Client: Which surface of the target does my nanobody cover? The target is a copper chaperone from Leptospira wolffii, or possibly one domain of it.

Target sequence: MYELILEGMTCSHCAKTVEKAVLSAEPSSKPSVDLDTQKVTVDNGDIEKISQAIEDSGYSVVSTRKL

Starting nanobody: EVQLQASGGGFVQPGGSLRLSCAASGYTDHILRIGWFRQAPGKEREFVSAISWLGSTRTYYADSVKGRFTISRDNSKNTVYLQMNSLRAEDTATYYCAPAKRVRGRWVPASYDYWGQGTQVTVSS

In silico complex, binder last:
Amino acid sequence: MYELILEGMTCSHCAKTVEKAVLSAEPSSKPSVDLDTQKVTVDNGDIEKISQAIEDSGYSVVSTRKL
Amino acid sequence: EVQLQASGGGFVQPGGSLRLSCAASGYTDHILRIGWFRQAPGKEREFVSAISWLGSTRTYYADSVKGRFTISRDNSKNTVYLQMNSLRAEDTATYYCAPAKRVRGRWVPASYDYWGQGTQVTVSS
């Protein structure tokens, strides 16, 4: 399980876009997006593929943390 | 804390090769990607190359170095390498390594606090 810290996710549409990008990259992942803290939690999947999908949607992945 | 130490620079003639090393020490589990950046005197810092540090291996290159430079990693040694071939005078710069992030398609250092003194690469006849 990983927690990704983002930049640029400033609205509810942003959170939905990020969630959809994660699922598109890793359909079996279970993304949880917290707009107030700009964090995305995923329970599985390739973290580089997930991060690239988030970045392709217009957001930055600043750091990660393994939970 | 994590520290990234760049090394392997030197003086080389045009067309020559060098291999740079970026050795990580400390806790690296939070670093998603490591990148190389360079700066010549009087010029802005420029992205050179990046590689994923976590997850599957993916590599990224500036257009100016594609086909000449190869980035790789060895996580067992906590080290990223930059193989620089077919060097040109315009590659002359101080090279820095740092955690990298991607902002609107551009690569920038995630924090300037990680980069040290860099390693000098000089390409001249």
């Amino acid at each position: 399980m990983y927690e990704l810290i983002l930049e640029g996710m400033t609205c509810s549409h942003c959170a939905k876009t990020v969630e959809k990008a994660v699922l598109s990259a890793e359909p079996s992942s279970k993304p949880s997006v917290d707009l107030d803290t700009q964090k995305v939690t995923v329970d599985n999947g390739d973290i580089e593929k997930i991060s690239q999908a988030i970045e392709d949607s217009g957001y930055s992945v600043v750091s990660t943390r393994k939970l | 804390e994590v520290q990234l130490q760049a090394s392997g620079g030197g003086f080389v003639q045009p067309g020559g090769s060098l291999r740079l090393s970026c050795a990580a020490s400390g806790y690296t589990d939070h670093i998603l990607r490591i990148g190389w950046f360079r700066q010549a005197p009087g010029k802005e810092r420029e992205f050179v190359s990046a590689i994923s540090w976590l997850g599957s291996t993916r590599t990224y290159y500036a257009d100016s170095v594609k086909g000449r430079f190869t980035i790789s990693r060895d996580n067992s040694k906590n080290t990223v390498y930059l193989q620089m071939n077919s060097l040109r005078a315009e590659d002359t710069a101080t090279y820095y390594c740092a955690p990298a992030k991607r902002v609107r398609g551009r690569w920038v250092p995630a924090s300037y606090d990680y980069w040290g003194q860099g390693t000098q690469v000089t390409v001249s006849s």

Consultant: It covers an acidic helix, carrying the target's Glu48, Glu55 and Asp56, and the neighboring strand from Ser60 to Thr64. Numbering is sequential along each chain, with no antibody scheme. Every structure and binding effect here is computed, not measured. Each candidate is compared with the reference, the best design so far, and all substitutions are in the binder.

Client: How do H30T, L32S and S52A together compare with the start?

Consultant: In CDR1, His30 makes a backbone hydrogen bond with the target's Thr64, and Leu32 rests against Ser51, Val61 and Thr64. Ser52, in CDR2, lies against Glu48. The candidate probably underperforms the reference. No reliable binding arrangement emerges, so the loss can't be traced to one substitution.

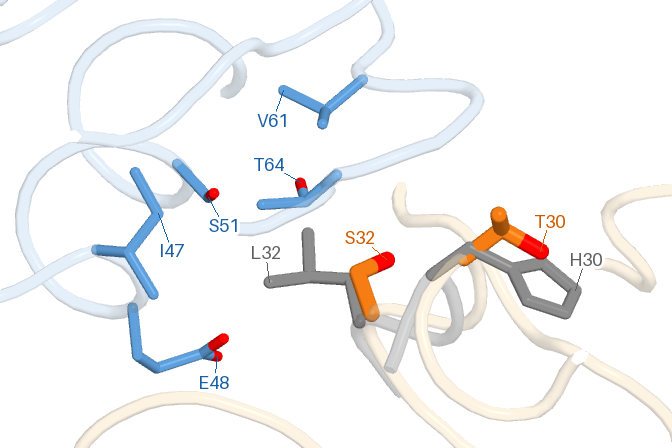
L32S and H30T near the target's Ile47, Glu48, Ser51, Val61 and Thr64, with old side chains gray, new ones orange and target residues blue. Throughout, dashed lines are the polar contacts of just the one model drawn; the text counts only contacts that most of the models share.

Client: Does D29W reduce affinity?

Consultant: The binder's Asp29 only grazes the target's Thr64. Yes, predicted affinity falls. The model can't place this candidate with certainty, and so faint an original contact doesn't explain why.

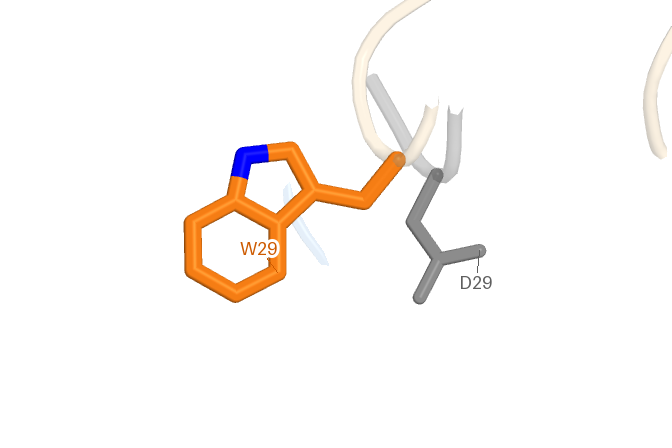
D29W laid onto the earlier design's pose, with no target residue close enough to draw.

Client: H30T, R58Y and Y112A: good idea or bad idea?

Consultant: His30 has its backbone bond to Thr64. Arg58 lies against the target's Glu48 and Gln52, hydrogen bonding to the latter, while Tyr112 has no lasting contact. Good idea: predicted affinity rises, and this becomes the reference. Thr30 keeps the backbone bond, Tyr58 covers the same two helix residues, and Ala112 stays clear. The binder's Tyr60 picks up a hydrogen bond to Gln52, though Leu32 leaves Thr64. The tyrosine pair may suit the helix, but no substitution can take sole credit.

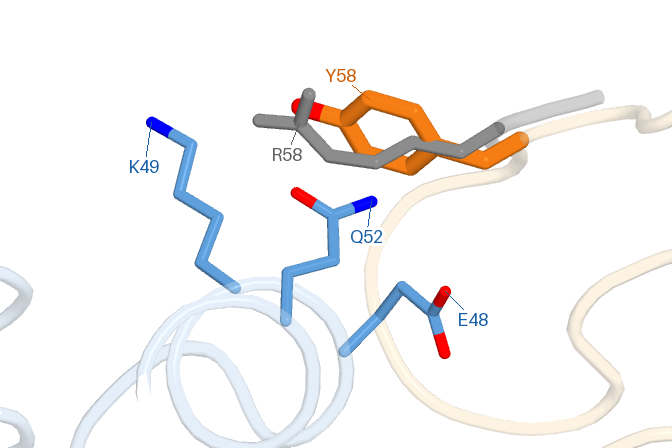
R58Y beside the target's Glu48, Lys49 and Gln52.

Client: Evaluate Y58D against that new reference.

Consultant: Tyr58 leans on Glu48 and Gln52. The candidate probably underperforms by a wide margin, and has no dependable modelled complex. Aspartate likely both removes the ring's packing surface and brings a negative charge up to the target's Glu48.

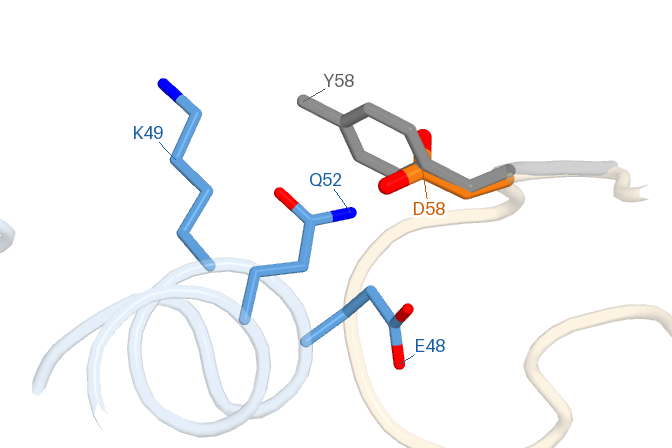
Y58D laid onto the earlier design's pose, near the target's Glu48, Lys49 and Gln52.

Client: Do D29K and S56P weaken binding?

Consultant: Asp29 skims Thr64, and Ser56 hydrogen bonds to the target's Asp46, including through backbone. Yes, the prediction is weaker. Lys29 merely brushes Thr64 and Arg65, while Pro56 sits against Asp46 without bonding. Proline has neither a hydroxyl nor a backbone NH to donate, which may contribute. Tyr58 leaves Gln52, and new contacts by Leu32, Leu54 and Tyr58 apparently don't compensate.

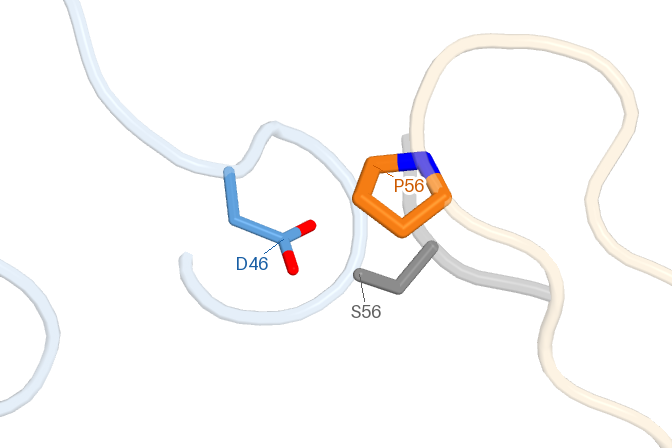
S56P next to the target's Asp46.

Client: Are G55N and A110V a good move or a bad one?

Consultant: Gly55 is just within reach of the target's Asp46 and Glu48, as is Ala110, in CDR3, of Val62. A good move: computed affinity rises, and both carry forward. Val110 now packs against Val62, a natural hydrophobic pairing, while Asn55 only grazes Asp46. Ser52 gains a hydrogen bond to Glu48, Leu54 reaches the target's Tyr2, and Leu32 regains Thr64. Ser56 gives up its Asp46 bonds and Tyr58 leaves Gln52. Either substitution could drive the gain.

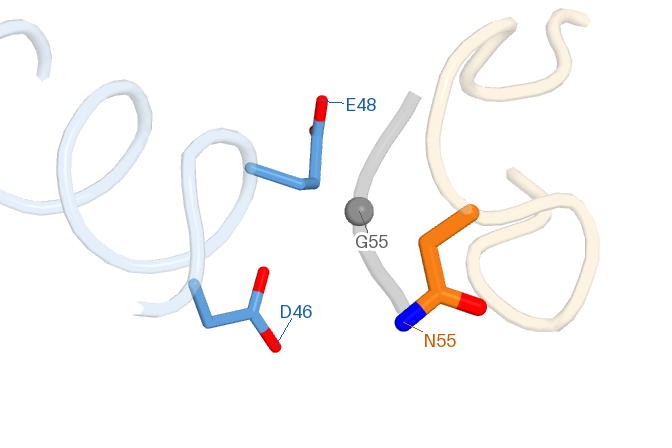
G55N near the target's Asp46 and Glu48.

Client: How does R33Y with V110I compare?

Consultant: Arg33 forms salt bridges with the target's Glu48 and Glu55, and Val110 meets Val62. This probably falls far below the reference, with no trustworthy placement on the target. Losing the charge that pairs with two glutamates is the likelier cause, though the bulkier isoleucine isn't tested alone.

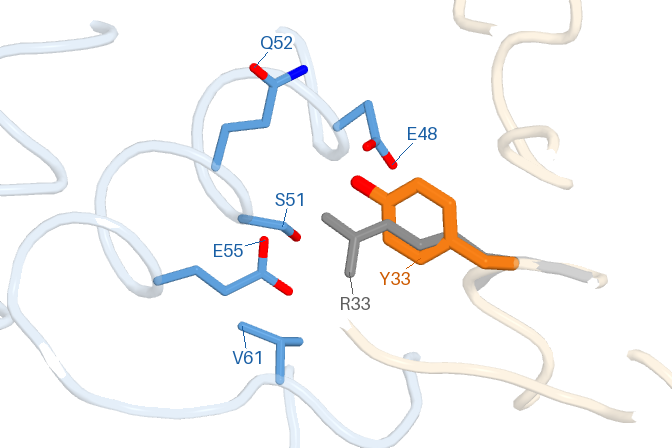
R33Y laid onto the earlier design's pose, among the target's Glu48, Ser51, Gln52, Glu55 and Val61.

Client: Do L32N, R33E and L54R lower affinity?

Consultant: Leu32 touches Val61 and Thr64, Arg33 bridges the two glutamates, and Leu54 nestles against the target's Tyr2 and Ile47. Yes, predicted affinity drops sharply, and the model finds no convincing complex. Glu33 would face two like charges, and Arg54 would put a charge on a hydrophobic patch. Both are plausible causes, and Asn32's share is unknown.

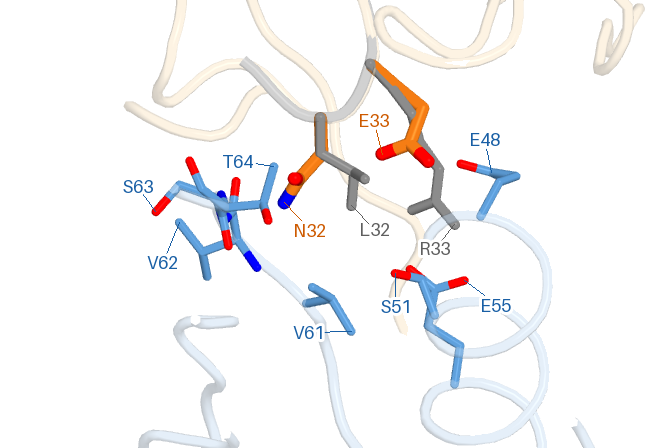
L32N and R33E laid onto the earlier design's pose, near the target's Glu48, Ser51, Glu55 and Val61 through Thr64.

Client: L32S alone: good or bad for binding?

Consultant: Leu32 rests on Val61 and Thr64 of the target strand. Good: modelled affinity rises, making this the reference. Ser32 lies against Ser63 and hydrogen bonds to Thr64, which Leu54 now also touches. A small hydroxyl side chain seems to suit this polar stretch. The first candidate also carries it yet fares worse, so the benefit may depend on the surrounding residues.

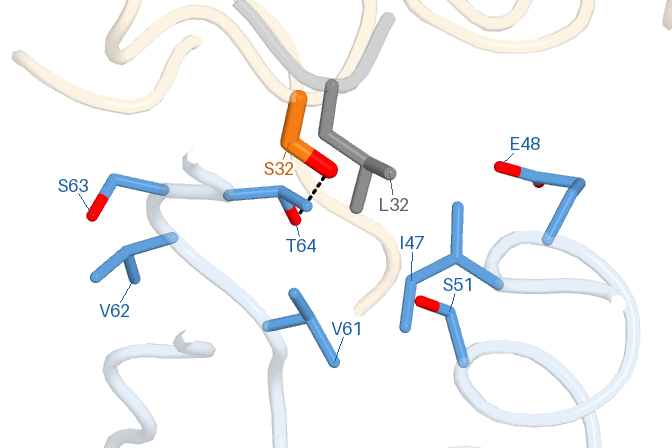
L32S beside the target's Val61 through Thr64, with Ile47, Glu48 and Ser51 nearby.

Client: Evaluate S52K.

Consultant: Ser52 sits against the target's Glu48 and hydrogen bonds to it. The candidate probably does far worse than the reference, and its position on the target is unresolved. Lysine's charge complements glutamate, but the space is likely too tight for its length.

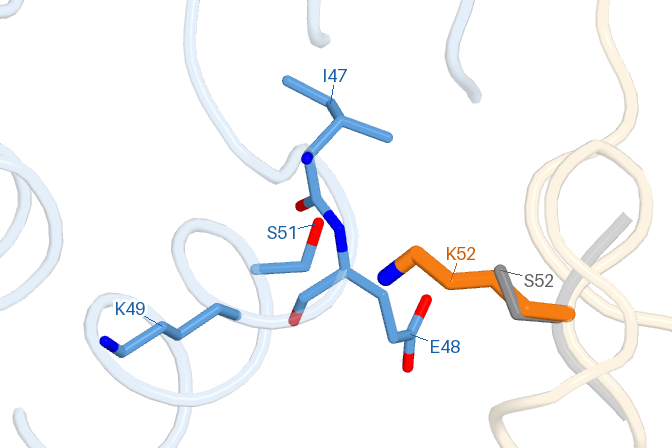
S52K laid onto the earlier design's pose, near the target's Ile47, Glu48, Lys49 and Ser51.

Client: Do I31L and S52F cost affinity?

Consultant: Ile31 has only a glancing contact with Thr64, and Ser52 bonds to Glu48. Yes, the predicted cost is large. Leu31 remains peripheral, and Thr30 adds a backbone bond to the target's Ser63. Phe52 presses on Ile47 and Glu48 without the hydrogen bond. Given the lysine result, crowding at 52 is my suspicion, though Leu31 may contribute.

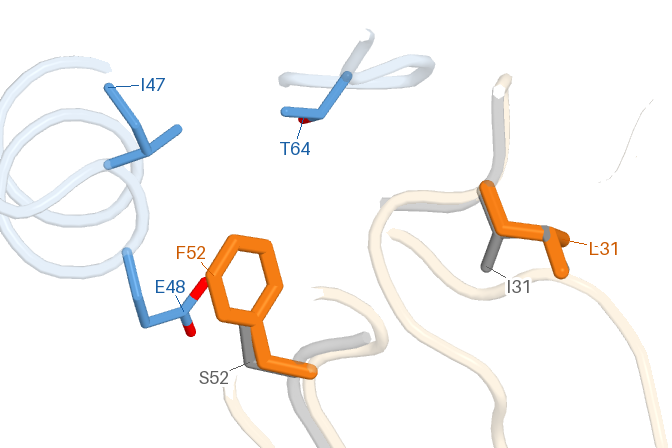
S52F and I31L with the target's Ile47, Glu48 and Thr64.

Client: Is S56R a good idea or a bad one?

Consultant: Ser56 has no persistent target contact in this reference. Neither, really: predicted binding holds steady, and the reference stays. Arg56 finds no stable partner either, despite the acidic surface nearby. Ile31 and Ser32 add contacts with Thr64, without evident benefit.

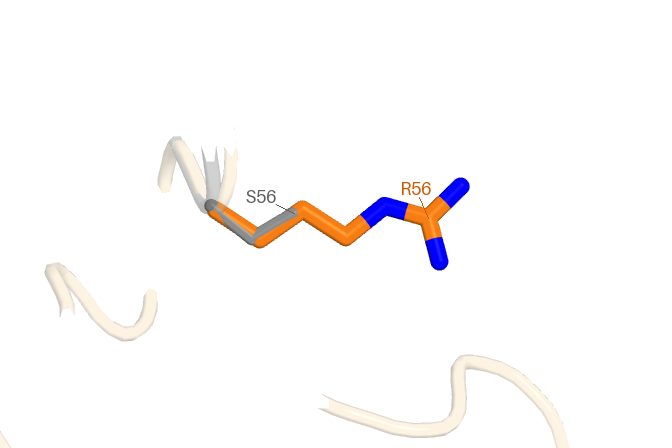
S56R, with no target residue near enough to be drawn.

Client: How does D29W compare on the current reference?

Consultant: Asp29 now skirts the target's Thr64, Arg65 and Lys66. The candidate probably matches the reference, which is retained. Trp29 lies against Arg65, as aromatic rings often do, but this edge contact seems to add little. The contacts don't explain why the same substitution fares worse in the starting design.

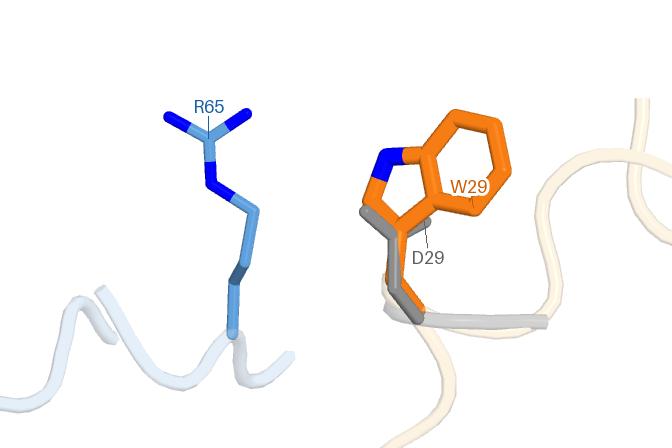
D29W against the target's Arg65.

Client: Do S32L and L54F reduce affinity?

Consultant: Ser32 touches Ser63 and bonds to Thr64, while Leu54 contacts Tyr2, Ile47 and Thr64. Yes, computed affinity falls steeply. Leu32 returns to Val61, giving up serine's contacts and reversing an earlier gain. Phe54 keeps all of leucine's partners, so any harm from its bulk doesn't show in the contacts.

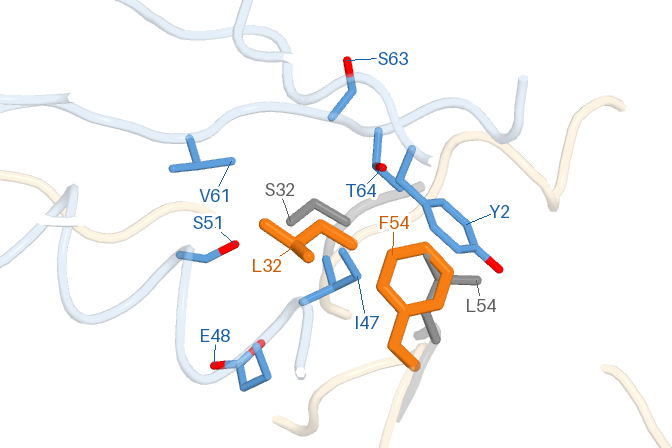
L54F and S32L among the target's Tyr2, Ile47, Glu48, Ser51, Val61, Ser63 and Thr64.

Client: S52A alone: helpful or harmful?

Consultant: Ser52 offers Glu48 both packing and a hydrogen bond. Neither: binding is expected to stay about level, so serine remains. Ala52 keeps the packing without the bond, while Ile31 gains a backbone bond to Thr64 and Leu54 loses touch with that residue. Set beside lysine and phenylalanine, this suggests that small size matters more than the hydroxyl.

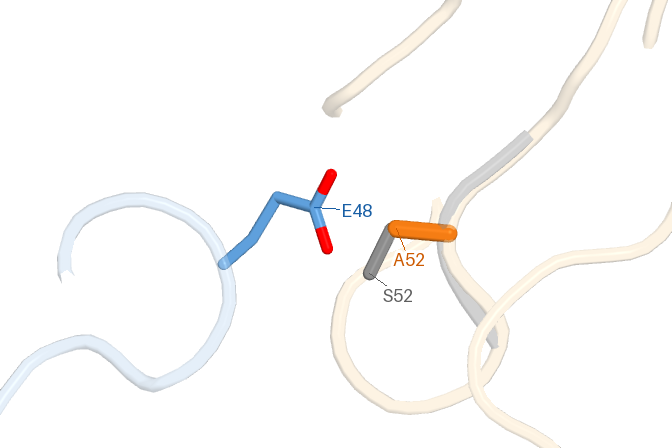
S52A next to the target's Glu48.

Client: Evaluate D29W, I34V and N55G together.

Consultant: Asp29 is at the fringe of the target strand, Ile34 has no regular contact, and Asn55 brushes Asp46. This probably underperforms the reference. Trp29 again meets Arg65, Val34 stays clear, and Gly55 grazes Asp46 and Ile47. Ser56 regains a bond to Asp46, but Ser52 loses its bond to Glu48, and Tyr58 loses the packing and hydrogen bond it has with Asp46 in the reference. Since D29W alone is neutral here, the other two may be reshaping CDR2.

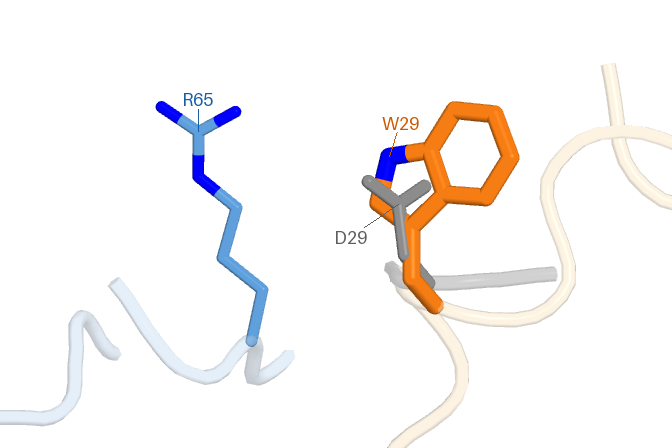
D29W beside the target's Arg65.

Client: Do S52A, L54A and S56R weaken binding?

Consultant: Ser52 bonds to Glu48, Leu54 spans Tyr2, Ile47 and Thr64, and Ser56 has no steady partner. Yes, predicted binding is much weaker. Ala52 still touches Glu48 and Arg56 skims Asp46, but Ala54 reaches only Ile47. CDR1 shifts too: Thr30 trades its Thr64 backbone bond for contact with Arg65, and Ser32 leaves Ser63. S52A and S56R are each neutral alone, which points to the lost leucine, although a combined effect is possible.

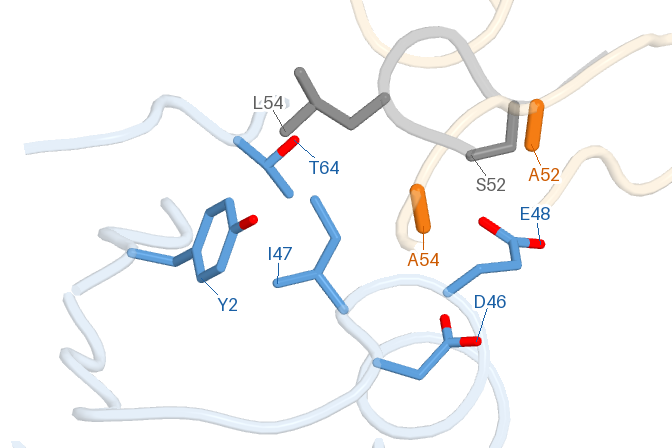
L54A and S52A near the target's Tyr2, Asp46, Ile47, Glu48 and Thr64.

Client: T30H with Y58D: good idea or bad idea?

Consultant: Thr30 holds the backbone bond to Thr64, and Tyr58 lies across Asp46 and Glu48, hydrogen bonding to Asp46. Bad idea: modelled binding drops heavily. His30 rests on Arg65 without the backbone bond, though Ile31 makes one to Thr64. Asp58 still touches Glu48 and sits close to Asp46. Repulsion is the likely problem, consistent with Y58D alone.

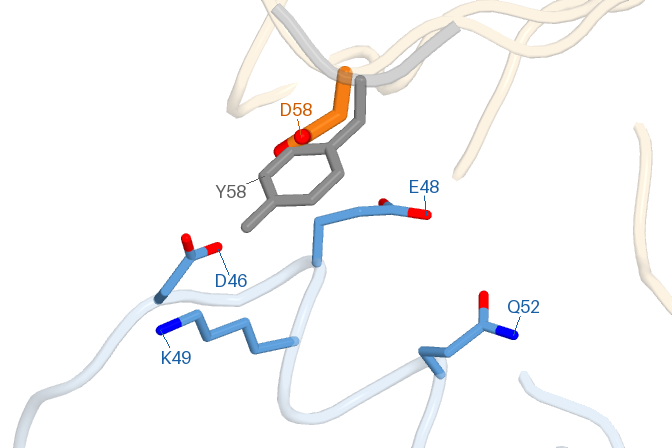
Y58D among the target's Asp46, Glu48, Lys49 and Gln52.

Client: Which design comes out best overall?

Consultant: The one carrying H30T, L32S, G55N, R58Y, A110V and Y112A. It is predicted to bind far better than the start, with a confidently modelled interface.

Final sequence: EVQLQASGGGFVQPGGSLRLSCAASGYTDTISRIGWFRQAPGKEREFVSAISWLNSTYTYYADSVKGRFTISRDNSKNTVYLQMNSLRAEDTATYYCAPAKRVRGRWVPVSADYWGQGTQVTVSS

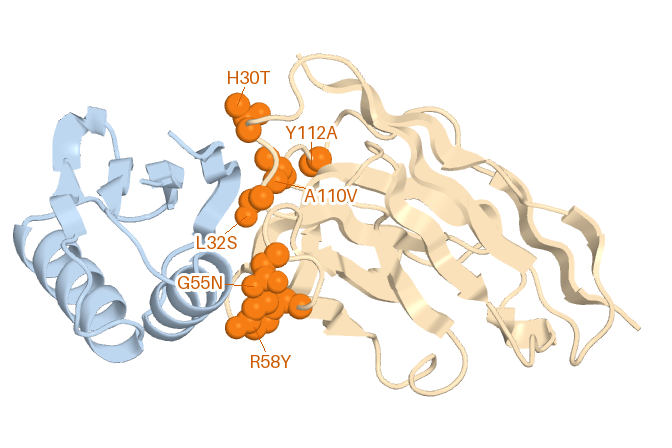
The whole final complex, with the target pale blue, the binder pale orange and side chains that differ from the start shown as orange spheres.

Client: What does this target want from a binder?

Consultant: The predictions favor well-placed positive charges along the acidic helix. The binder's Arg33 pairs with Glu48 and Glu55, Arg102 with Glu55 and Asp56, and, off the helix, Lys101 with Glu7. Around Glu48 they favor a small residue at 52 and tyrosine at 58, alongside Tyr60, which bonds to Glu48 and Gln52. Tyr60, Lys101 and Arg102 are never varied, so their case rests on contacts alone.

On the target strand, they favor a backbone bond from position 30 to Thr64 and, in this setting, serine at 32. Leu54 supplies hydrophobic packing on Tyr2 and Ile47, and Val110 on Val62. They argue against acidic residues at 33 or 58, bulk at 52, and replacing Arg33 or Leu54, though those two change only in combinations. Enlarging the peripheral positions 29 and 56 brings no predicted gain.